# Fitting a nanobody to a tRNA (guanine(46)-N(7))-methyltransferase

The target is a tRNA (guanine(46)-N(7))-methyltransferase from *Pseudoramibacter alactolyticus*, an enzyme that methylates a guanine in tRNA; the sequence may be only one of its domains. The surface the binder covers is mixed. At its middle lie the target's F42, F65, F118 and V153, with V215 also within reach: a greasy, partly aromatic patch. Charged and polar residues surround it, among them E38, R39, K62, D192 and R213.

Target sequence: MHIRPKPWARPELEASPIFVPRPWEEKNHWRMRFAHPERPLFGEFGCGKGQFMAQMAAAHPKTNFIAVDMIDTMLGMARRKITIAQNTERPDNVLLTAWDVERIDHIFGPGEHFDGLFINFCNPWPKRQKHKKRLTHIRQLEKYKVFLAAQAVIHFKTDDDGLFEDSLGYFAAAGFAIADIRRDLTAAPIEDYAVTEHEAMFSARSIPIKYVRAVLKK

The binder is a nanobody, numbered here sequentially along its chain rather than by an antibody scheme.

Starting nanobody: QVQLVESGGGLVQAGGSLRLSCAASGYTDDIFAMGWFRQAPGKEREGVAAMLFIGSTPLYADSVKGRFTISRDKGKNTVYLQMDSLKPEDTATYYCAATTEGLSENAKYHWGQGTQVTVSS

In silico complex, binder last:
């Protein structure tokens, strides 16, 4: 999905207290950016326009979240949604940063101890030679394990059957246990779980949303 | 200041079932997870099952998968452990635990008093 650049996005991000402009400087110290570093920490890799993160962060004010996306326009919209949802320009439980998740190990390290990750509707890269670009590929999962806490949970949603089935294998090969599989979230919804813009669009077209919970077996 | 009260322990024959409950009171709005640990005499306390409150996410030890089911009553701040197909090896004191912090090894846990489960041959 292509989004047109918005000239307001980067300036609004740079002016925001929740935007981290140089995420590599925070490596191993991200928890200290929060008012309450000891709270549970979750990440959303590829947060898009921020509907999921805005809902989750508002619903869980005692949980810390870091949302990552590569595209400034996406993050600019995410920031606006988050601040509206919490009715403040200074939410104390969300940080945003612009970064390529393929290089996520450059900004997160062993000191972070993420309790979980959300990967929602990432690029399926259907051509076999590009599969290593998938955010759930074994190469990426091995990077994530460095900064995940023991028994951390990855929540993965997609509309793409091929990506989903391959990802089940990737999780197992990387040492995650499959804890829950739902091949149609409309038929078996998850309680207290935010809906993305992508999820709403696919549900309107009767496209099944596949979901898996994968638990790290450290 | 969280207080946890377990109930439902007891003596049961192998192959039988028990249902444990754990009710939380006090400052419960910050609870991230609740679950059970168990400790048999002469052994270290081990995790059995947990419910993470984000996404209503259950976690199980390998030794109990498929036999035990954890569930939550959000309105009562209560979690339940349905224990089926019980074995003598499940004999232990079962402790409810809750945390308001992450799952790191340094997280502070709140503990219940424990309830005895005894499974006879």
């Amino acid at each position: 999905m292509h989004i047109r650049p918005k000239p307001w996005a980067r300036p609004e991000l740079e002016a925001s207290p929740i935007f981290v402009p140089r995420p590599w400087e925070e490596k191993n110290h991200w928890r200290m950016r929060f008012a309450h570093p000891e709270r549970p920490l979750f990440g959303e890799f590829g947060c898009g326009k921020g509907q999921f993160m805005a809902q989750m962060a508002a619903a869980h004010p005692k949980t810390n979240f870091i949302a990552v996306d590569m595209i400034d326009t996406m993050l600019g919209m995410a920031r606006r949604k988050i601040t509206i949802a919490q009715n403040t320009e200074r939410p104390d439980n969300v940080l945003l940063t612009a970064w390529d998740v393929e290089r996520i190990d450059h900004i997160f390290g062993p000191g972070e101890h993420f309790d979980g990750l959300f990967i929602n509707f990432c690029n399926p890269w259907p051509k076999r030679q590009k599969h290593k670009k998938r955010l759930t590929h074994i190469r990426q999962l091995e990077k994530y394990k460095v900064f995940l806490a023991a028994q951390a949970v990855i929540h993965f949603k997609t509309d793409d059957d091929g990506l989903f089935e391959d990802s089940l294998g990737y999780f197992a090969a990387a040492g995650f246990a499959i804890a829950d599989i739902r091949r149609d979230l409309t038929a078996a919804p998850i309680e207290d779980y935010a809906v993305t813009e992508h999820e709403a669009m696919f549900s309107a077209r009767s496209i099944p949303i596949k979901y898996v919970r994968a638990v790290l077996k450290k | 200041q969280v207080q946890l009260v377990e109930s439902g322990g007891g003596l049961v024959q192998a192959g039988g079932s028990l249902r444990l409950s754990c009710a939380a009171s006090g400052y419960t709005d910050d609870i991230f997870a609740m679950g059970w640990f168990r400790q048999a005499p002469g052994k270290e306390r081990e995790g059995v099952a947990a419910m993470l409150f984000i996404g209503s996410t259950p976690l199980y030890a390998d030794s109990v998968k498929g036999r035990f089911t954890i569930s939550r009553d959000k309105g009562k701040n209560t979690v339940y452990l349905q224990m089926d197909s019980l074995k003598p090896e499940d004999t232990a004191t079962y402790y409810c635990a809750a945390t308001t912090e992450g799952l790191s090894e340094n997280a502070k846990y709140h503990w219940g008093q424990g309830t005895q489960v005894t499974v006879s041959s």

In the starting model, CDR1 places D30 against the target's K62 and F32 against P40 and F42. CDR2 lays I54, T57 and L59 over the greasy patch and its edge, CDR3 runs past E38 and D115, and the framework residue K74 pairs with D192. Structures and changes in binding alike were computed by a prediction model; nothing was measured at the bench.

## 1. G102->A

G102 sits in CDR3, where its backbone hydrogen-bonded to the backbone of the target's E38. The substitution adds a single methyl group. The variant came out behind the baseline in the prediction. A102 kept the bond to E38, and G55 gained a backbone hydrogen bond to R213, but neighbouring L103 lost its backbone bond to D115. Even a small side chain may be unwelcome in this tight spot.

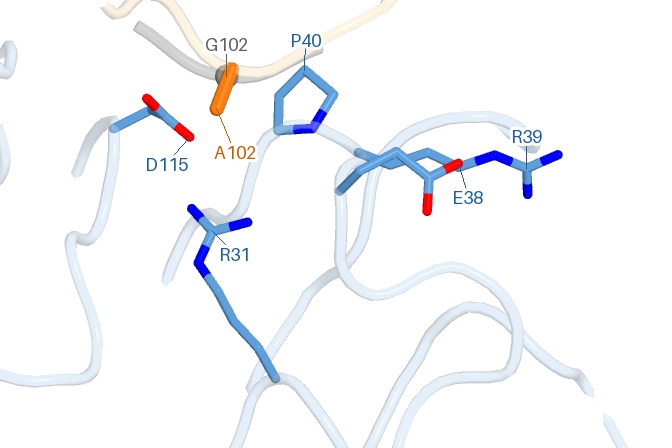
G102->A in close-up, with the old side chain in gray, the new one in orange and the target's R31, E38, R39, P40 and D115 in blue. These views use one predicted model apiece and draw its polar contacts as dashes; the text counts only contacts that most of the models share.

## 2. L59->G

L59, at the far end of CDR2, packed against the target's V215. Glycine removes the whole side chain. The variant is predicted to be strongly deleterious, and the model no longer settled on a trustworthy placement. Losing a nonpolar side chain that faced a valine is the likely reason.

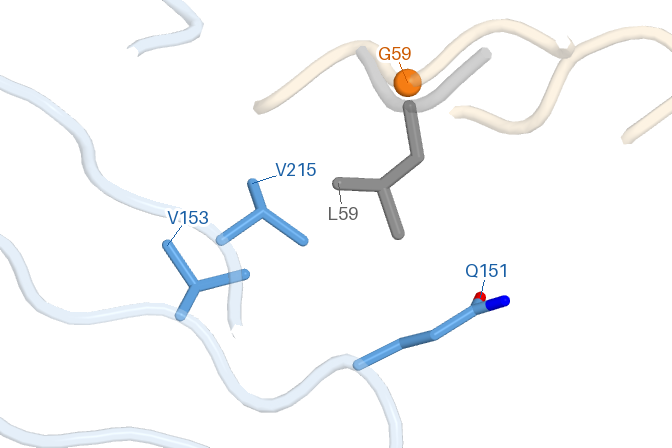
L59->G in close-up, with the target's Q151, V153 and V215.

## 3. L59->M

The same leucine, still against V215 in the baseline, was exchanged for methionine, which is also nonpolar but longer and more flexible. The modelled interface deteriorated, though less drastically than with glycine. M59 packed on the target's Q151 instead of V215, while P58 picked up R213. Trading a nonpolar partner for a polar one probably cost more than the new contact returned.

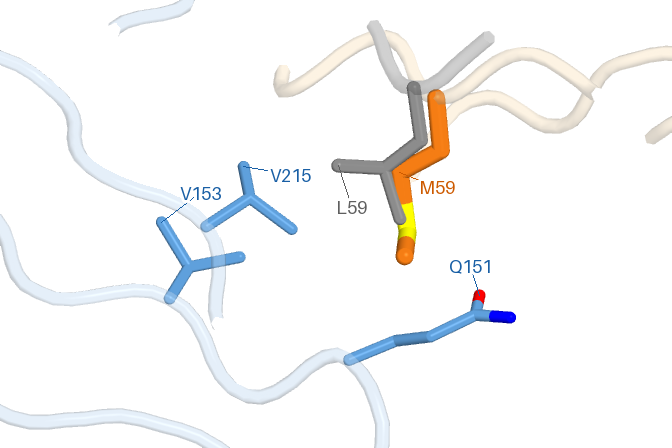
L59->M in close-up, with the target's Q151, V153 and V215.

## 4. F32->L

F32 in CDR1 packed on the target's P40 and F42. Leucine stays nonpolar but gives up the aromatic ring. This variant is predicted to bind far more weakly than the baseline. No reliable pose emerged, so there are no new contacts from which to explain the drop.

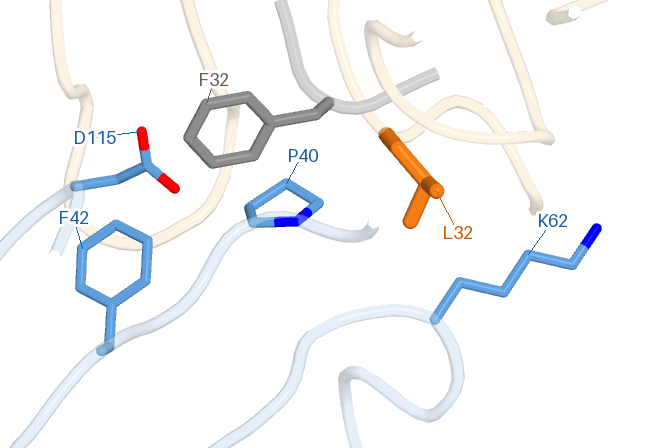
F32->L in close-up, with the target's P40, F42, K62 and D115.

## 5. F53->L

F53 lies in CDR2 and made only marginal contact with the target's H60. Again leucine replaces an aromatic ring. The prediction put the variant far behind the baseline, without a dependable pose. So slight a contact does not account for so large a loss; the cause remains open.

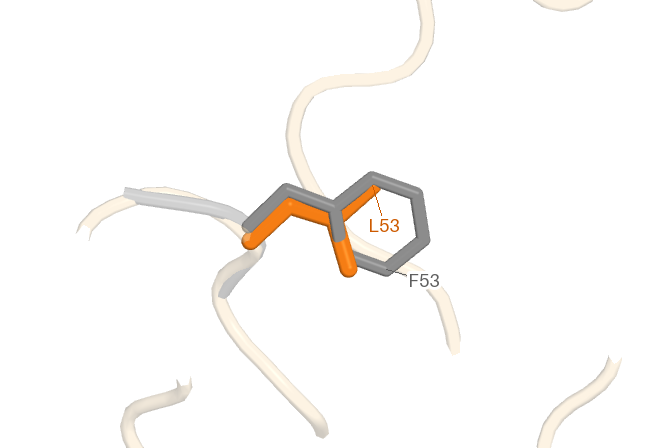
F53->L in close-up; no target residue lies close enough to be drawn.

## 6. F32->Y

Back at F32, against P40 and F42, tyrosine keeps the ring and adds a hydroxyl. The substitution is predicted to be deleterious, by a plain but not extreme margin. Y32 still packed on P40 and F42, yet L103 lost its backbone hydrogen bond to D115. The extra bulk and polarity of the hydroxyl may fit poorly beside F42.

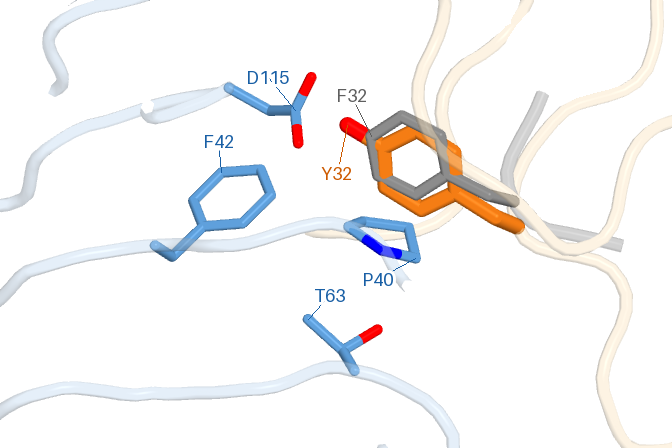
F32->Y in close-up, with the target's P40, F42, T63 and D115.

## 7. G102->M

G102, whose backbone bonded to that of E38, was next replaced by methionine, a far larger change than alanine. The variant is predicted to bind much more weakly, and the model found no placement to rely on. Together with the milder loss for alanine, this suggests that the position tolerates little side-chain bulk.

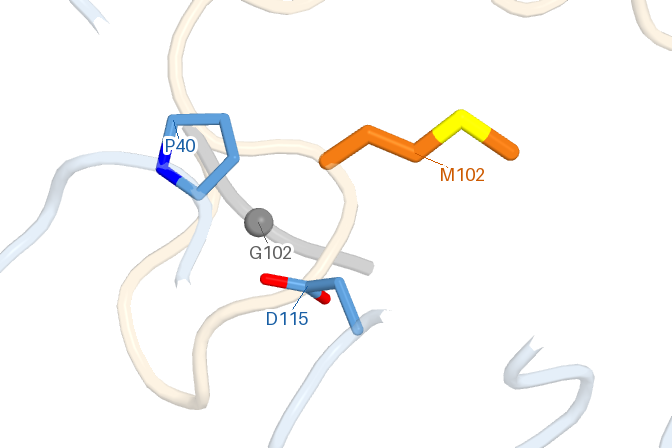
G102->M in close-up, laid onto the earlier design's pose, with the target's P40 and D115.

## 8. S104->L

S104 in CDR3 only grazed the target's D115. Leucine swaps a small polar side chain for a larger nonpolar one. The substitution is predicted to be neutral, so the baseline was kept. L104 did pack on the target's H113, but that contact brought no visible gain, perhaps because a greasy side chain gains little beside a polar one.

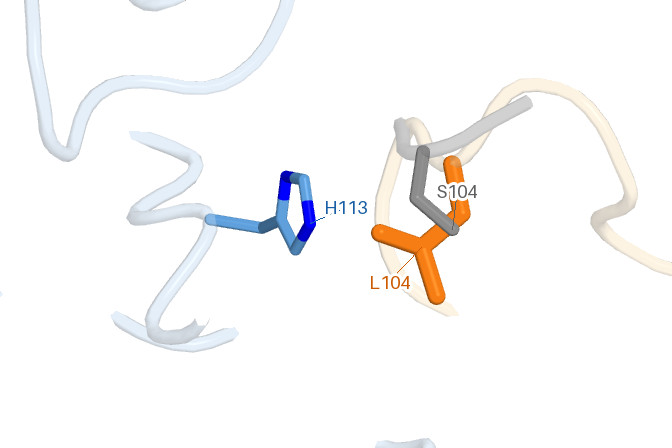
S104->L in close-up, with the target's H113.

## 9. L103->W

L103, also in CDR3, reached the target through its backbone, which hydrogen-bonded to D115. Tryptophan brings a large aromatic side chain. The variant came out ahead in the prediction and became the new baseline. Curiously, the bond to D115 was gone and W103 held no steady contact with the target, so the contacts do not explain the improvement.

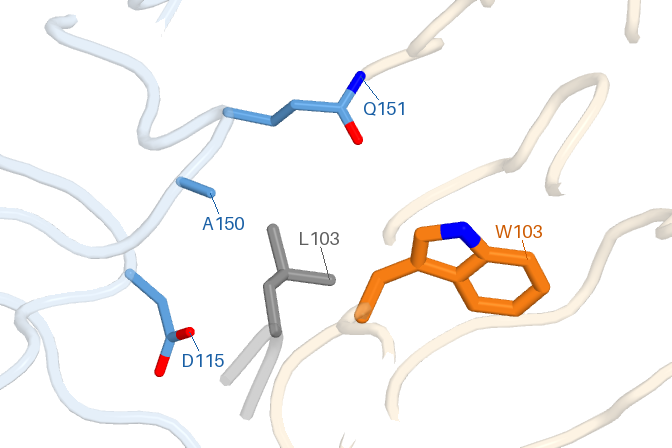
L103->W in close-up, with the target's D115, A150 and Q151.

## 10. D30->Y

With W103 in place, attention moved to D30 in CDR1, which packed on the target's K62 and formed a salt bridge with it. Tyrosine is larger and uncharged. The modelled interface deteriorated severely, and no credible pose was left. Loss of the negative charge opposite the lysine is the simplest reading.

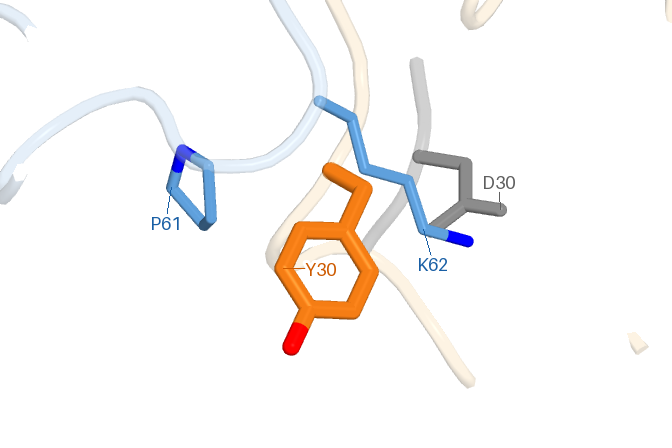
D30->Y in close-up, with the target's P61 and K62.

## 11. E101->D

E101 in CDR3 lay lightly against the target's E38 and P40. Aspartate keeps the negative charge on a side chain one carbon shorter. The variant is predicted to be strongly deleterious. D101 touched the same two residues just as lightly, while I54 in CDR2 moved from M56 to T63. Those small shifts hardly explain the size of the loss.

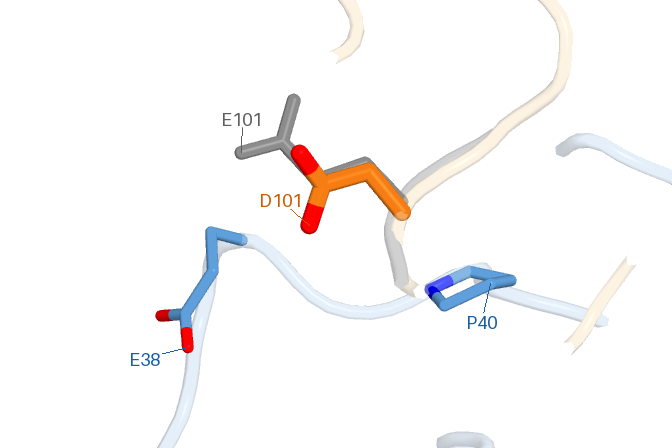
E101->D in close-up, with the target's E38 and P40.

## 12. F32->T

F32, packed on P40 and F42, was now replaced by threonine, which is small and carries a hydroxyl. This variant is predicted to bind more tightly than the baseline and was carried forward. T32 kept P40 but exchanged F42 for K62. A side chain both small and polar may suit the edge beside that lysine, whereas leucine lacks the polarity and tyrosine the small size.

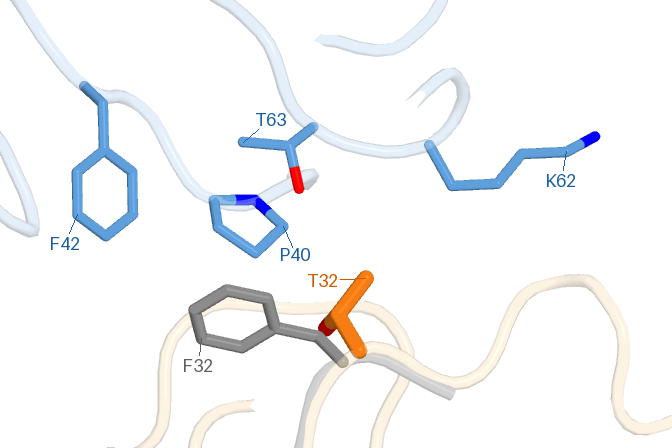
F32->T in close-up, with the target's P40, F42, K62 and T63.

## 13. T100->D

T100 in CDR3 skimmed the target's E38, R39 and P40. Aspartate introduces a negative charge. The variant fell behind the baseline in the prediction, even though D100 grazed the same three residues. Repulsion from E38 could contribute, but R39 is equally near, so the explanation is tentative.

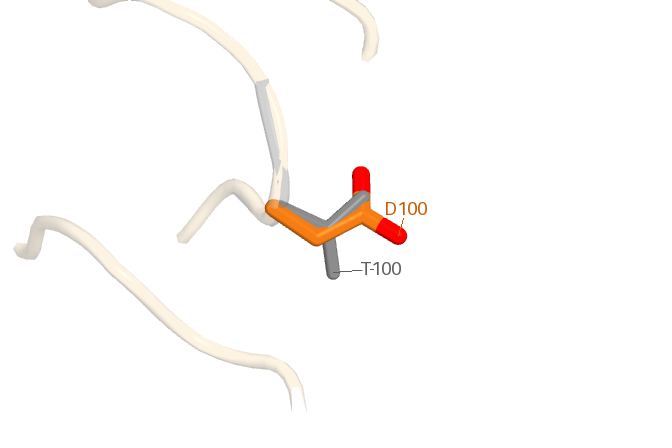
T100->D in close-up; no target residue lies close enough to be drawn.

## 14. G55->P

G55 in CDR2 brushed past the target's I190, E191, D192, Y193 and R213 without firm packing. Proline adds a ring that stiffens the backbone. The variant is predicted to be far worse than the baseline. P55 did pack on F118, H155 and Y193, but T32 lost K62, and I54 lost F42 and M56 while gaining T63. Proline's rigidity may have disturbed the neighbouring contacts.

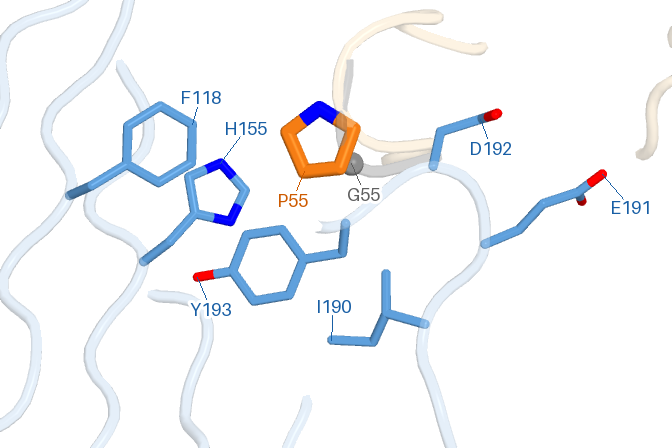
G55->P in close-up, with the target's F118, H155, I190, E191, D192 and Y193.

## 15. G55->L

The same glycine, with its loose contacts, was replaced by leucine, which is nonpolar but leaves the backbone more flexible than proline does. Here the modelled interface improved, and L55 joined the baseline. It packed on M56, F118, H155 and Y193, and P58 gained R213; in exchange, S56 lost a hydrogen bond to D192 and T57 its packing on H155. Covering more of the greasy patch probably outweighed those losses.

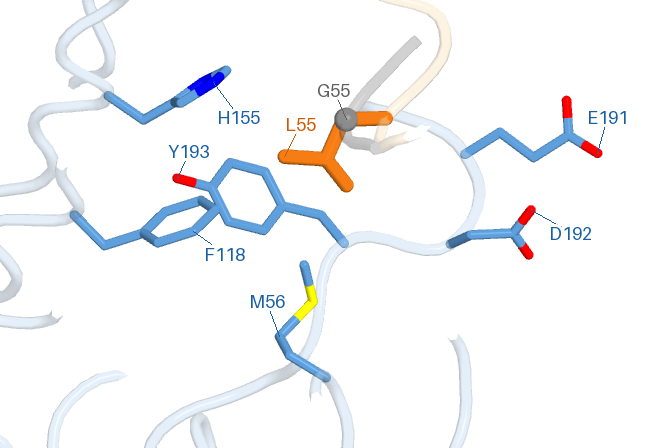
G55->L in close-up, with the target's M56, F118, H155, E191, D192 and Y193.

## 16. I54->T

I54, next door in CDR2, packed on the target's F42, M56, H60, F65 and F118. Threonine is a little smaller and more polar. The substitution is predicted to weaken binding greatly. T54 retained only F42 from that set and added a hydrogen bond to T63, which evidently did not compensate for the lost nonpolar packing.

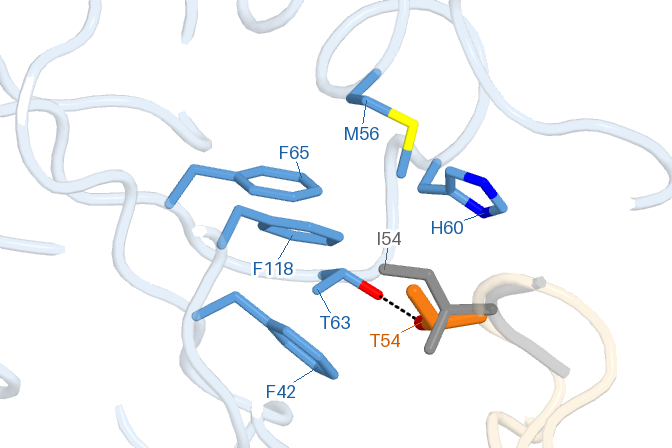
I54->T in close-up, with the target's F42, M56, H60, T63, F65 and F118.

## 17. L55->N

L55, packed on M56, F118, H155 and Y193, was exchanged for asparagine, a polar side chain of similar size. The prediction placed this variant behind the baseline. N55 held on to F118 and H155 but let go of M56 and Y193. A polar group is likely a poorer match for this largely nonpolar, aromatic surface.

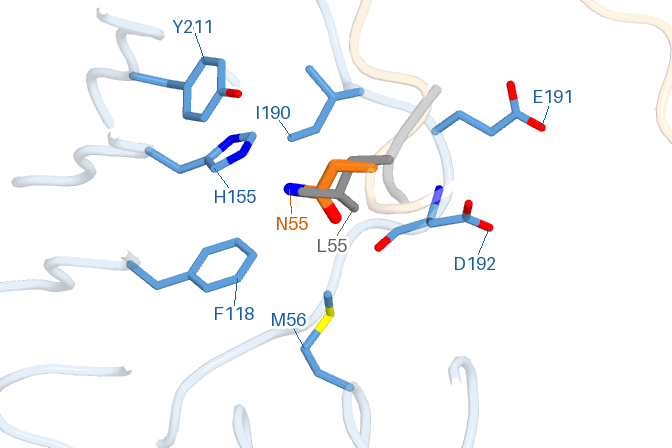
L55->N in close-up, with the target's M56, F118, H155, I190, E191, D192 and Y211.

## 18. D30->K

D30, still packed on K62 and salt-bridged to it, was replaced by lysine, reversing the charge. The variant is predicted to bind far more weakly. K30 ended up close to the target's R39, a residue of like charge. Repulsion, added to the loss of the salt bridge, fits the result.

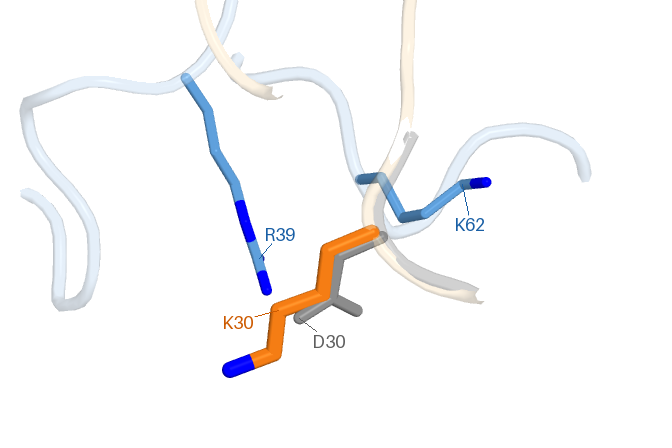
D30->K in close-up, with the target's R39 and K62.

## The best design

The overall best carries F32->T/G55->L/L103->W and is predicted to bind far more tightly than the starting nanobody, with a confidently modelled interface.

Final nanobody: QVQLVESGGGLVQAGGSLRLSCAASGYTDDITAMGWFRQAPGKEREGVAAMLFILSTPLYADSVKGRFTISRDKGKNTVYLQMDSLKPEDTATYYCAATTEGWSENAKYHWGQGTQVTVSS

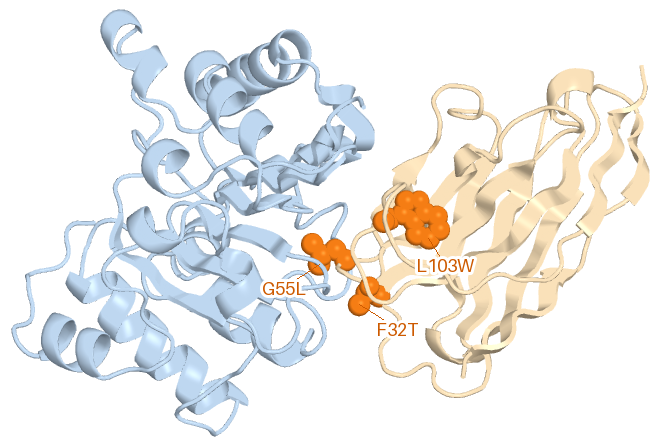
The whole final complex, with the target in pale blue, the binder in pale orange and the side chains that differ from the start as orange spheres.

## What this target wants from a binder

The predictions favor a nonpolar CDR2 over the greasy patch. Position 54 calls for a bulky aliphatic side chain among F42, M56, H60, F65 and F118. At 55, leucine was favored over glycine, asparagine and, especially, proline. Position 59 wants leucine facing V215; methionine was a poorer stand-in, and glycine much poorer.

Around that patch, charge and size matter more. Position 30 should stay negative opposite K62, and position 32 appears to prefer something small and polar, though threonine was tried only after W103 was in place. In CDR3, glycine is best left at 102 and glutamate at 101, while a new negative charge at 100 is best avoided. Tryptophan at 103 is favored for reasons the contacts do not reveal, and F53 seems worth keeping on equally unexplained grounds. T57, against V153 and R213, and K74, paired with D192, also belong to the modelled interface but were never varied, so their importance remains untested.